Researcher: The target is a PqiC family protein from an unclassified Luteibacter, possibly a single domain: MIRIERLTCVGALGLMVGACASAPVHYYTLLGTAPPTRSHMASQLWLDVGPVGVPSDLDQQAMVVRQSPTRVDVLDSEKWASPLGEEVRSAVSAQISSRLGAPDVHGLAVADGQPGVRVSIQLRRFEAWLGSRVLLRADWILTFVRDGRRDWVMCGGQFETTATDTYPGLVHAGQQVVAQMADRIADRIADVELHGNVGTVPCNGGGRTHDSSVQ

The starting design is a 64-residue minibinder: SKFVFVFEANGGDFTPVVKPKKGNDDEIEEILMDFMRKRDDDDDDDDDALEKLFLKLERKLKKV

Predicted structure:
Amino acid sequence: MIRIERLTCVGALGLMVGACASAPVHYYTLLGTAPPTRSHMASQLWLDVGPVGVPSDLDQQAMVVRQSPTRVDVLDSEKWASPLGEEVRSAVSAQISSRLGAPDVHGLAVADGQPGVRVSIQLRRFEAWLGSRVLLRADWILTFVRDGRRDWVMCGGQFETTATDTYPGLVHAGQQVVAQMADRIADRIADVELHGNVGTVPCNGGGRTHDSSVQ
Amino acid sequence: SKFVFVFEANGGDFTPVVKPKKGNDDEIEEILMDFMRKRDDDDDDDDDALEKLFLKLERKLKKV
């Protein structure tokens, strides 16, 4: 007469723990879904948007949000879908290609004698201020290739737009500043193509450069 | 002939300077890309950065 119904499930199986579930991670892209600026003018140039350089503090997938002049937060659950440099490269490539009607042939062989332009971008700052703005500062070199010769244009710029107090709103503002930069680059490429030389319009990147605009 | 976009620090306008025909485009491009990668964003004066680039290009081309 002995009952050993100890079942005891105390094994507490309740300890099992799905308690290890992490917070969901949200992935963002700078490549927007808005219709690109239409171009009816097919450029005769190939385009090559090279790898985009990023500052070391941004060379990661986590989004970095600025809280003050001295503090940033590296977010655990808000990330870029690709490394930031590739996100920018893809967005710039799409915007310039669409605007100029020029294919991006990055990574492809190009037949000799085909004129084109290579875009080399270095991000200097990419600051995201929640509920305030996104600021992008970059320098770039355009390498125009024609008839076995190269001409270079070295430029820079700063772009910003307001951002809402959400991470999707920050990313949307990020898409806008990248598109502004790409438009500035595309406008310069179009101007060089129209005028047939690289030396007619100085860049604004120096702050002290003046356009001696005359034809 | 080869053409290099070189800044002149003359108080305002930056214009391309025609280079001697013997310049090597690969060397010039390397100098430009290296300058862009290594440029300090904290420089106070863009004229100083451009002057350093110009002097580096001038030194490189004079050795040829």
């Amino acid at each position: 007469m002995i009952r050993i119904e100890r079942l005891t499930c105390v094994g507490a199986l309740g300890l099992m723990v799905g308690a290890c579930a992490s917070a969901p991670v949200h992935y963002y892209t700078l490549l927007g879904t808005a219709p690109p600026t239409r171009s009816h003018m097919a450029s005769q140039l190939w385009l090559d948007v090279g790898p985009v350089g990023v500052p070391s503090d941004l060379d990661q997938q986590a989004m970095v949000v600025r809280q003050s002049p001295t503090r940033v937060d590296v977010l655990d659950s808000e990330k870029w879908a690709s490394p930031l440099g590739e996100e920018v490269r893809s967005a710039v490539s799409a915007q310039i290609s669409s605007r100029l009607g020029a294919p991006d042939v990055h990574g492809l062989a190009v037949a000799d004698g085909q004129p084109g332009v290579r875009v080399s971008i270095q991000l200097r700052r990419f600051e995201a201020w929640l509920g305030s703005r996104v600021l992008l500062r970059a320098d770039w070199i355009l390498t125009f290739v024609r008839d076995g010769r190269r001409d270079w244009v070295m430029c820079g710029g700063q772009f910003e737009t307001t951002a809402t107090d959400t991470y999707p709103g920050l990313v949307h503002a990020g898409q806008q500043v990248v598109a502004q930069m790409a438009d500035r680059i595309a406008d310069r490429i179009a101007d060089v193509e129209l005028h047939g030389n690289v030396g007619t319009v100085p860049c604004n990147g120096g702050g002290r450069t003046h356009d001696s605009s005359v034809q | 002939s080869k053409f290099v976009f070189v800044f002149e620090a003359n108080g305002g306008d930056f214009t391309p300077v025609v280079k001697p025909k013997k310049g090597n485009d690969d060397e010039i491009e390397e100098i430009l890309m290296d300058f862009m990668r290594k440029r300090d964003d904290d420089d106070d004066d863009d004229d100083d950065a451009l002057e350093k680039l110009f002097l580096k290009l001038e030194r490189k081309l004079k050795k040829v």

Where does it sit?

Modeller: Every structure and binding outcome here is computed, not measured. The binder's first helix lies across target strands. Binder I28 and L32 rest against target W152, M33 and M36 against target I141, and F35, along with F7 from the first strand, against target M154. Binder D25, D26 and E29 form salt bridges with target R150.

Researcher: If M36→I goes into the binder, is the complex more or less stable?

Modeller: About equally stable, by prediction, so the starting design remains the baseline. Isoleucine keeps methionine's contacts with target Q122, D139 and I141 and its backbone hydrogen bond to R124, while trading W140 for M154. Either hydrophobic side chain seems to serve.

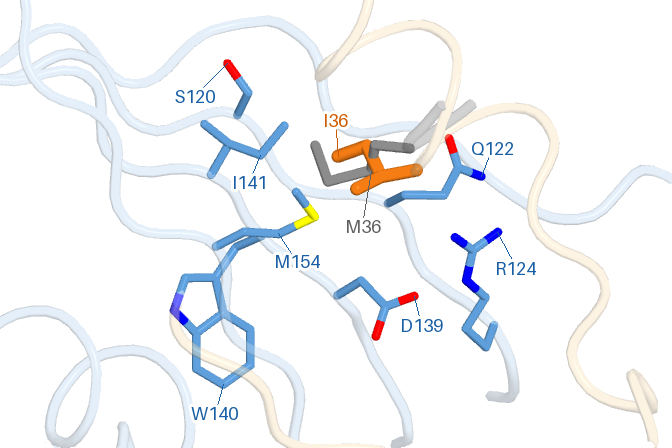
Binder M36→I near target Q122, I141 and M154, with the old side chain gray, the new one orange and target residues blue. In every panel, a dashed line is a polar contact in that particular model; a bond that most other predictions lack is treated as absent in the text.

Researcher: I'm thinking about L50→M. Worth it?

Modeller: Not for binding; no real difference is expected. Leucine, in the second helix, has no steady contact with the target, and methionine only grazes target M154. Binder F7 picks up target R208, but L50 stays.

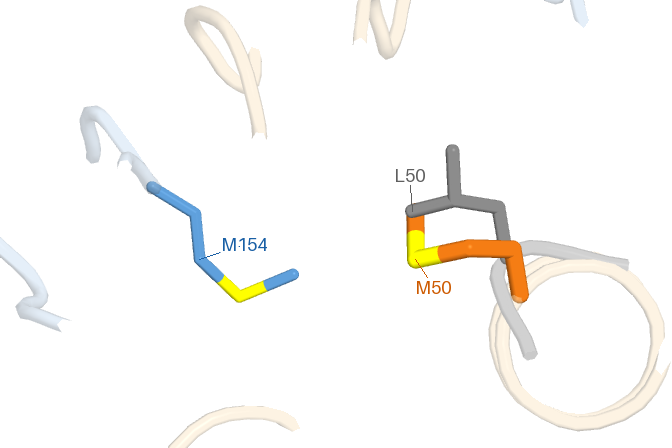
Binder L50→M with target M154.

Researcher: Is the binder improved by M36→Q/D45→E?

Modeller: It appears not; predicted binding worsens. The variant cannot be placed reliably on the target, so its contacts are unknown. Loop residue D45 has no steady partner in the baseline, whereas M36 lies against target W140 and I141. A polar amide may suit that patch poorly, though the two changes aren't separated.

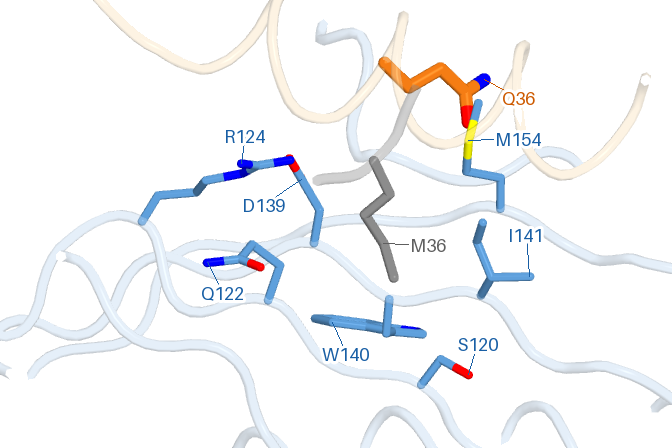
Binder M36→Q, overlaid on the baseline pose, near target Q122, W140 and I141.

Researcher: Evaluate R39→Y: better binder, worse binder, or equivalent?

Modeller: Equivalent, as modelled. This loop arginine forms a salt bridge with target D139 but also sits near positively charged target R137. Tyrosine removes both the attraction and the repulsion, which may cancel, and keeps the backbone hydrogen bond to target R124. R39 stays.

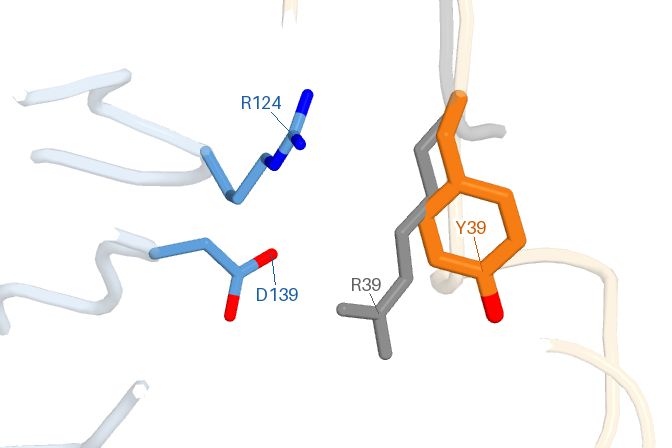
Binder R39→Y beside target R124 and D139.

Researcher: Would K19→R/M33→F make the complex more or less stable?

Modeller: More stable, the prediction says, and the pair enters the baseline. On the first helix, F33 meets target S120 and I141 as methionine does, perhaps covering them more fully. Loop position 19 goes from no steady contact to an arginine near target R149, hardly an obvious benefit. The binder also shifts, and its E29 gains a hydrogen bond to target W152. Neither change can take the credit alone.

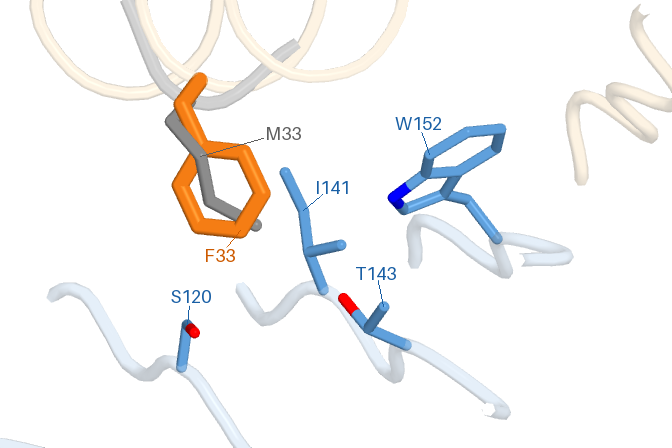
Binder M33→F among target S120, I141, T143 and W152.

Researcher: Is T15→A/M36→F worth adding?

Modeller: Not for binding, which is expected to match the new baseline. In the second strand, T15 brushes target M154, and alanine adds only faint contact with C155 and C203. As the pose shifts, F36 retains methionine's partners and adds target I121 and D139. There seems to be room for a ring but no reward, so neither change is kept.

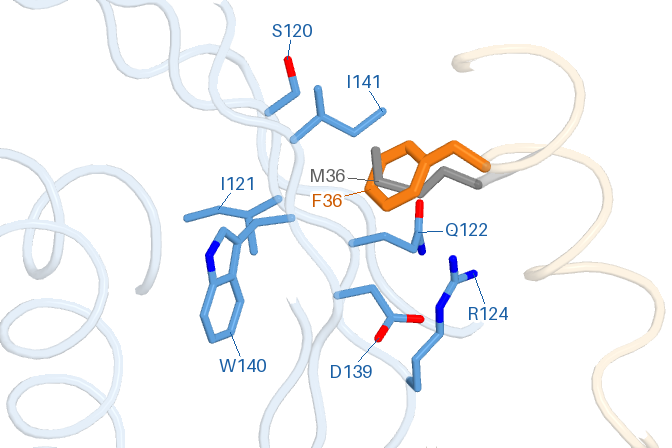
Binder M36→F near target I121, Q122, D139, W140 and I141.

Researcher: Does V17→L improve the binder?

Modeller: It appears not; computed binding holds level. This second-strand residue swaps a glancing contact with target W152 for one with H210. The binder repositions, bringing its F5 against target W152 and its F7 against target M154, without net benefit. V17 stays.

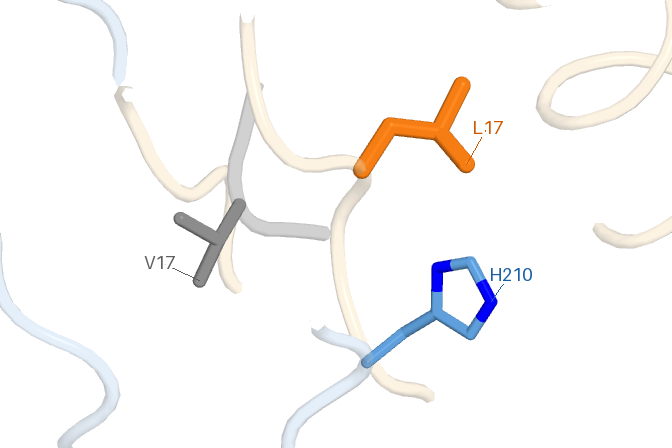
Binder V17→L near target H210, with the old binder overlaid on the new pose.

Researcher: How does D25→E rate: better, worse or equivalent?

Modeller: Equivalent in the prediction. On the first helix, aspartate already touches target W152 and holds R150 through a salt bridge and a hydrogen bond to its backbone. The longer glutamate preserves these and also pairs with target R149. In the shifted pose, binder F5 hydrogen-bonds to target H210 and binder V6 meets target T200. Either acid seems adequate, and D25 stays.

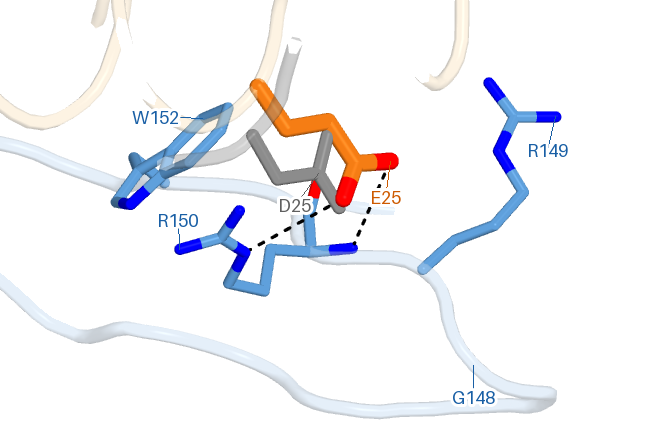
Binder D25→E beside target R149, R150 and W152.

Researcher: If N10→Q/L32→D goes in, what happens to the complex's stability?

Modeller: It is predicted to fall sharply, and no dependable pose emerges. In the baseline, loop residue N10 makes no steady contact, while L32 lies against target W152. Putting a charge where leucine covers an aromatic ring is the likelier cause, since burying a carboxylate is costly, but this round doesn't isolate it.

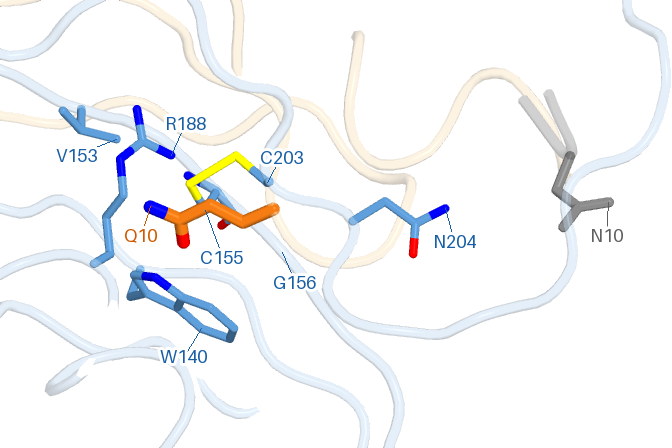
Binder N10→Q, overlaid on the baseline pose, with target C155, G156, C203 and N204.

Researcher: What about T15→A alone? Worth it?

Modeller: Not for binding; it is expected to stay about the same. The pose moves, but threonine and alanine both merely skim target M154, suggesting that the hydroxyl contributes little in this baseline. T15 stays.

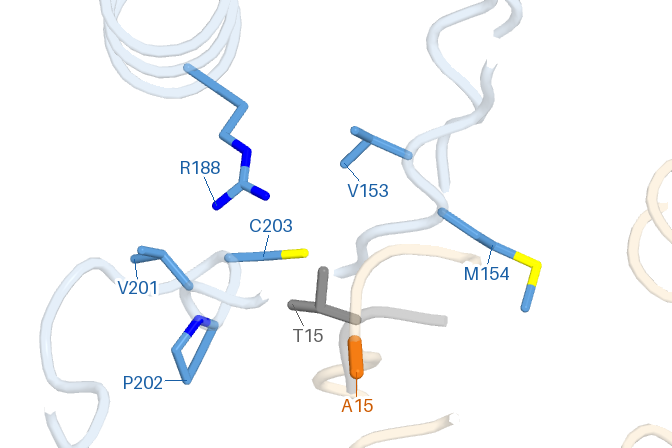
Binder T15→A near target M154, P202 and C203.

Researcher: Is the design improved by F33→I?

Modeller: Apparently not; modelled binding is much the same. Isoleucine keeps target S120 but loses I141. As the binder shifts, its D25 and E29 give up contacts with target R150, while E29 gains a hydrogen bond to target T143 and M36 reaches target I121. These exchanges may balance. F33 stays, though its ring doesn't look essential.

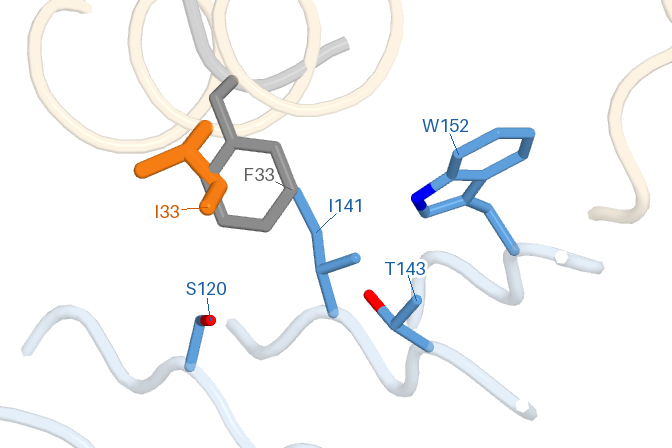
Binder F33→I among target S120, I141, T143 and W152.

Researcher: Evaluate E8→A/E29→D: better, worse or equivalent?

Modeller: A far worse binder, by prediction, with no trustworthy placement. First-strand E8 has no steady contact in the baseline, but E29 forms a salt bridge with target R150 and a hydrogen bond with target W152. Aspartate keeps the charge yet is a carbon shorter, so it may fail to reach both. A cost from losing E8 can't be excluded.

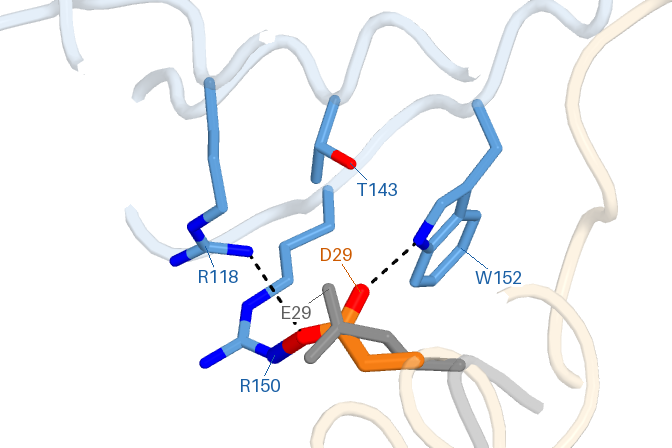
Binder E29→D with target R118, T143, R150 and W152.

Researcher: With V6→K/A9→Q, is the complex more or less stable?

Modeller: About equally stable, as computed. Neither first-strand position has a steady partner in the baseline. In the altered pose, K6 lies against target T209 and Q9 hydrogen-bonds to target R208, while binder E8, F14 and R19 also gain contacts. The contacts don't explain the lack of benefit, and the baseline stands.

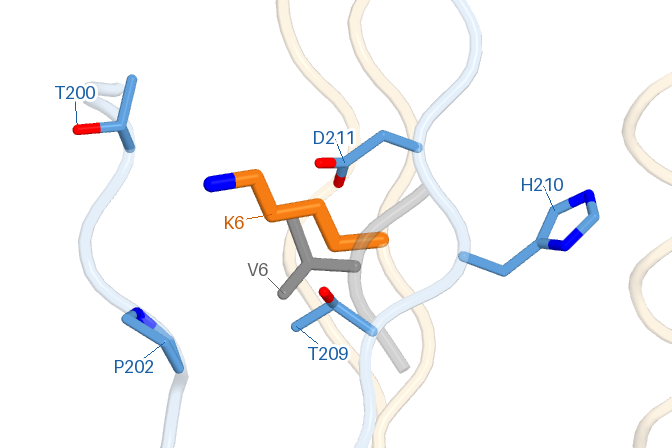
Binder V6→K near target T200, T209 and H210.

Researcher: Is A9→Q worth making by itself?

Modeller: Not for binding; no gain is predicted. The pose shifts, and glutamine only brushes target G207, where alanine has no steady contact. The previous round's hydrogen bond is absent, so it may depend on K6 or on that pose. A9 stays.

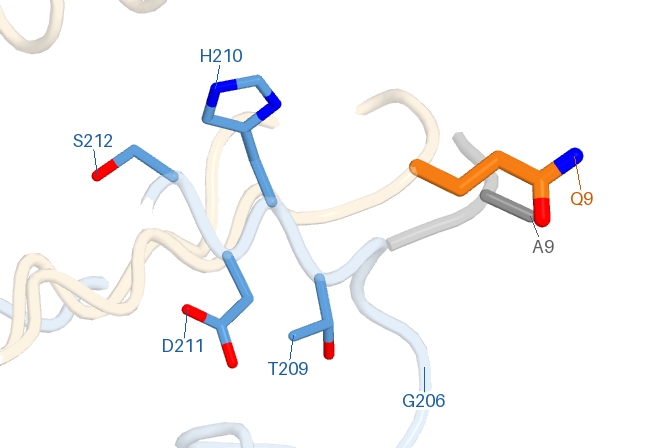
Binder A9→Q with target G206, T209 and H210.

Researcher: Does P16→L improve the binder?

Modeller: It appears so, with a large gain in predicted binding, and it joins the baseline. Proline, in the second strand, only grazes target W152 and V153. Leucine rests against target M154, and their backbones hydrogen-bond. Proline lacks a backbone NH, so replacing it plausibly lets the strand pair with the target's. Consistent with that, the binder resettles and its F14 bonds backbone to backbone with target G156. F14 also meets target D139, and binder F5 meets target T200.

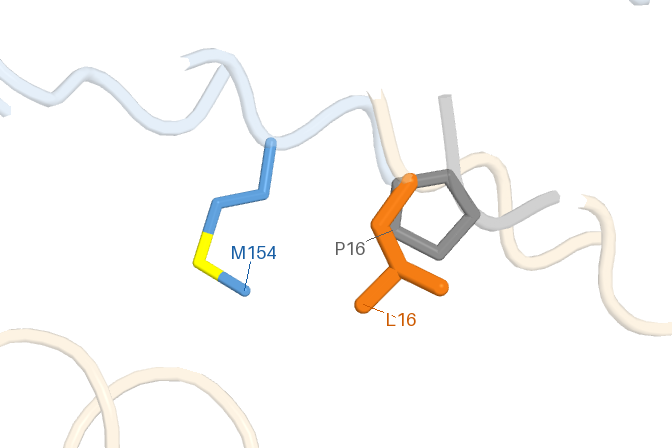
Binder P16→L beside target M154.

Researcher: And G12→V: better, worse or equivalent?

Modeller: Worse than the new baseline, by prediction. This second-strand glycine makes a backbone hydrogen bond to target R137. Valine loses it and presses against target R137 and Q158 instead. Binder D13 and V17 gain contacts, but F7 loses target V201, and R19 loses its hydrogen bond to the backbone of target V198. Glycine's small size or flexibility may help seat the strand, so G12 stays.

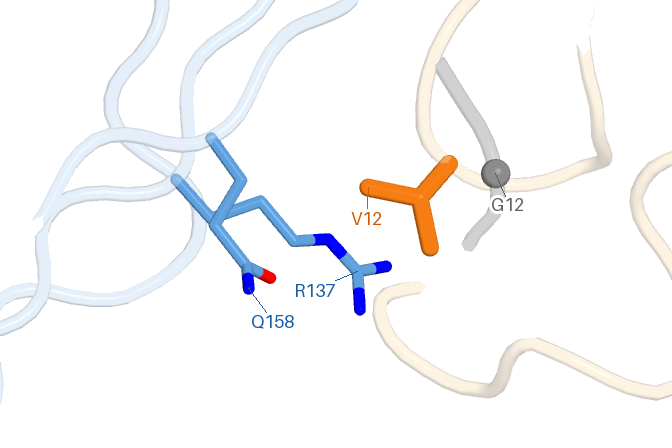
Binder G12→V beside target R137 and Q158.

Researcher: Which design comes out best overall?

Modeller: The one carrying P16→L/K19→R/M33→F, predicted to bind far better than the start, with a confidently modelled interface: SKFVFVFEANGGDFTLVVRPKKGNDDEIEEILFDFMRKRDDDDDDDDDALEKLFLKLERKLKKV

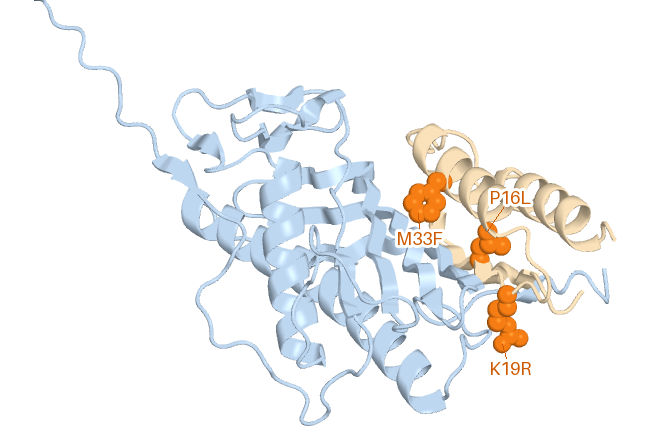
The whole final complex, with the target pale blue, the binder pale orange and the side chains that differ from the start as orange spheres.

Researcher: So what does this target want from a binder?

Modeller: The predictions favor strand pairing beside a helix with a hydrophobic face. Binder F14, L16 and V18 pair through their backbones with target G156, M154 and W152, while binder V6 and E8 pair with target H210 and R208. Position 16 seems to need a free backbone NH, and leucine adds a nonpolar side chain against target M154.

On the helix, they favor hydrophobic residues at 28 and 32 against target W152, at 35 against M154, and at 33 and 36 around S120 and I141. Shape looks negotiable at those last two: on earlier baselines, isoleucine serves at either, as does phenylalanine. Target R150 is matched by binder acids, with either length tolerated at 25 and glutamate probably preferred at 29.

They argue against proline at binder position 16 and valine at 12. Less certainly, because each comes with a second change, they disfavor aspartate at 29 or 32 and glutamine at 36. Extra peripheral contacts alone bring little predicted benefit.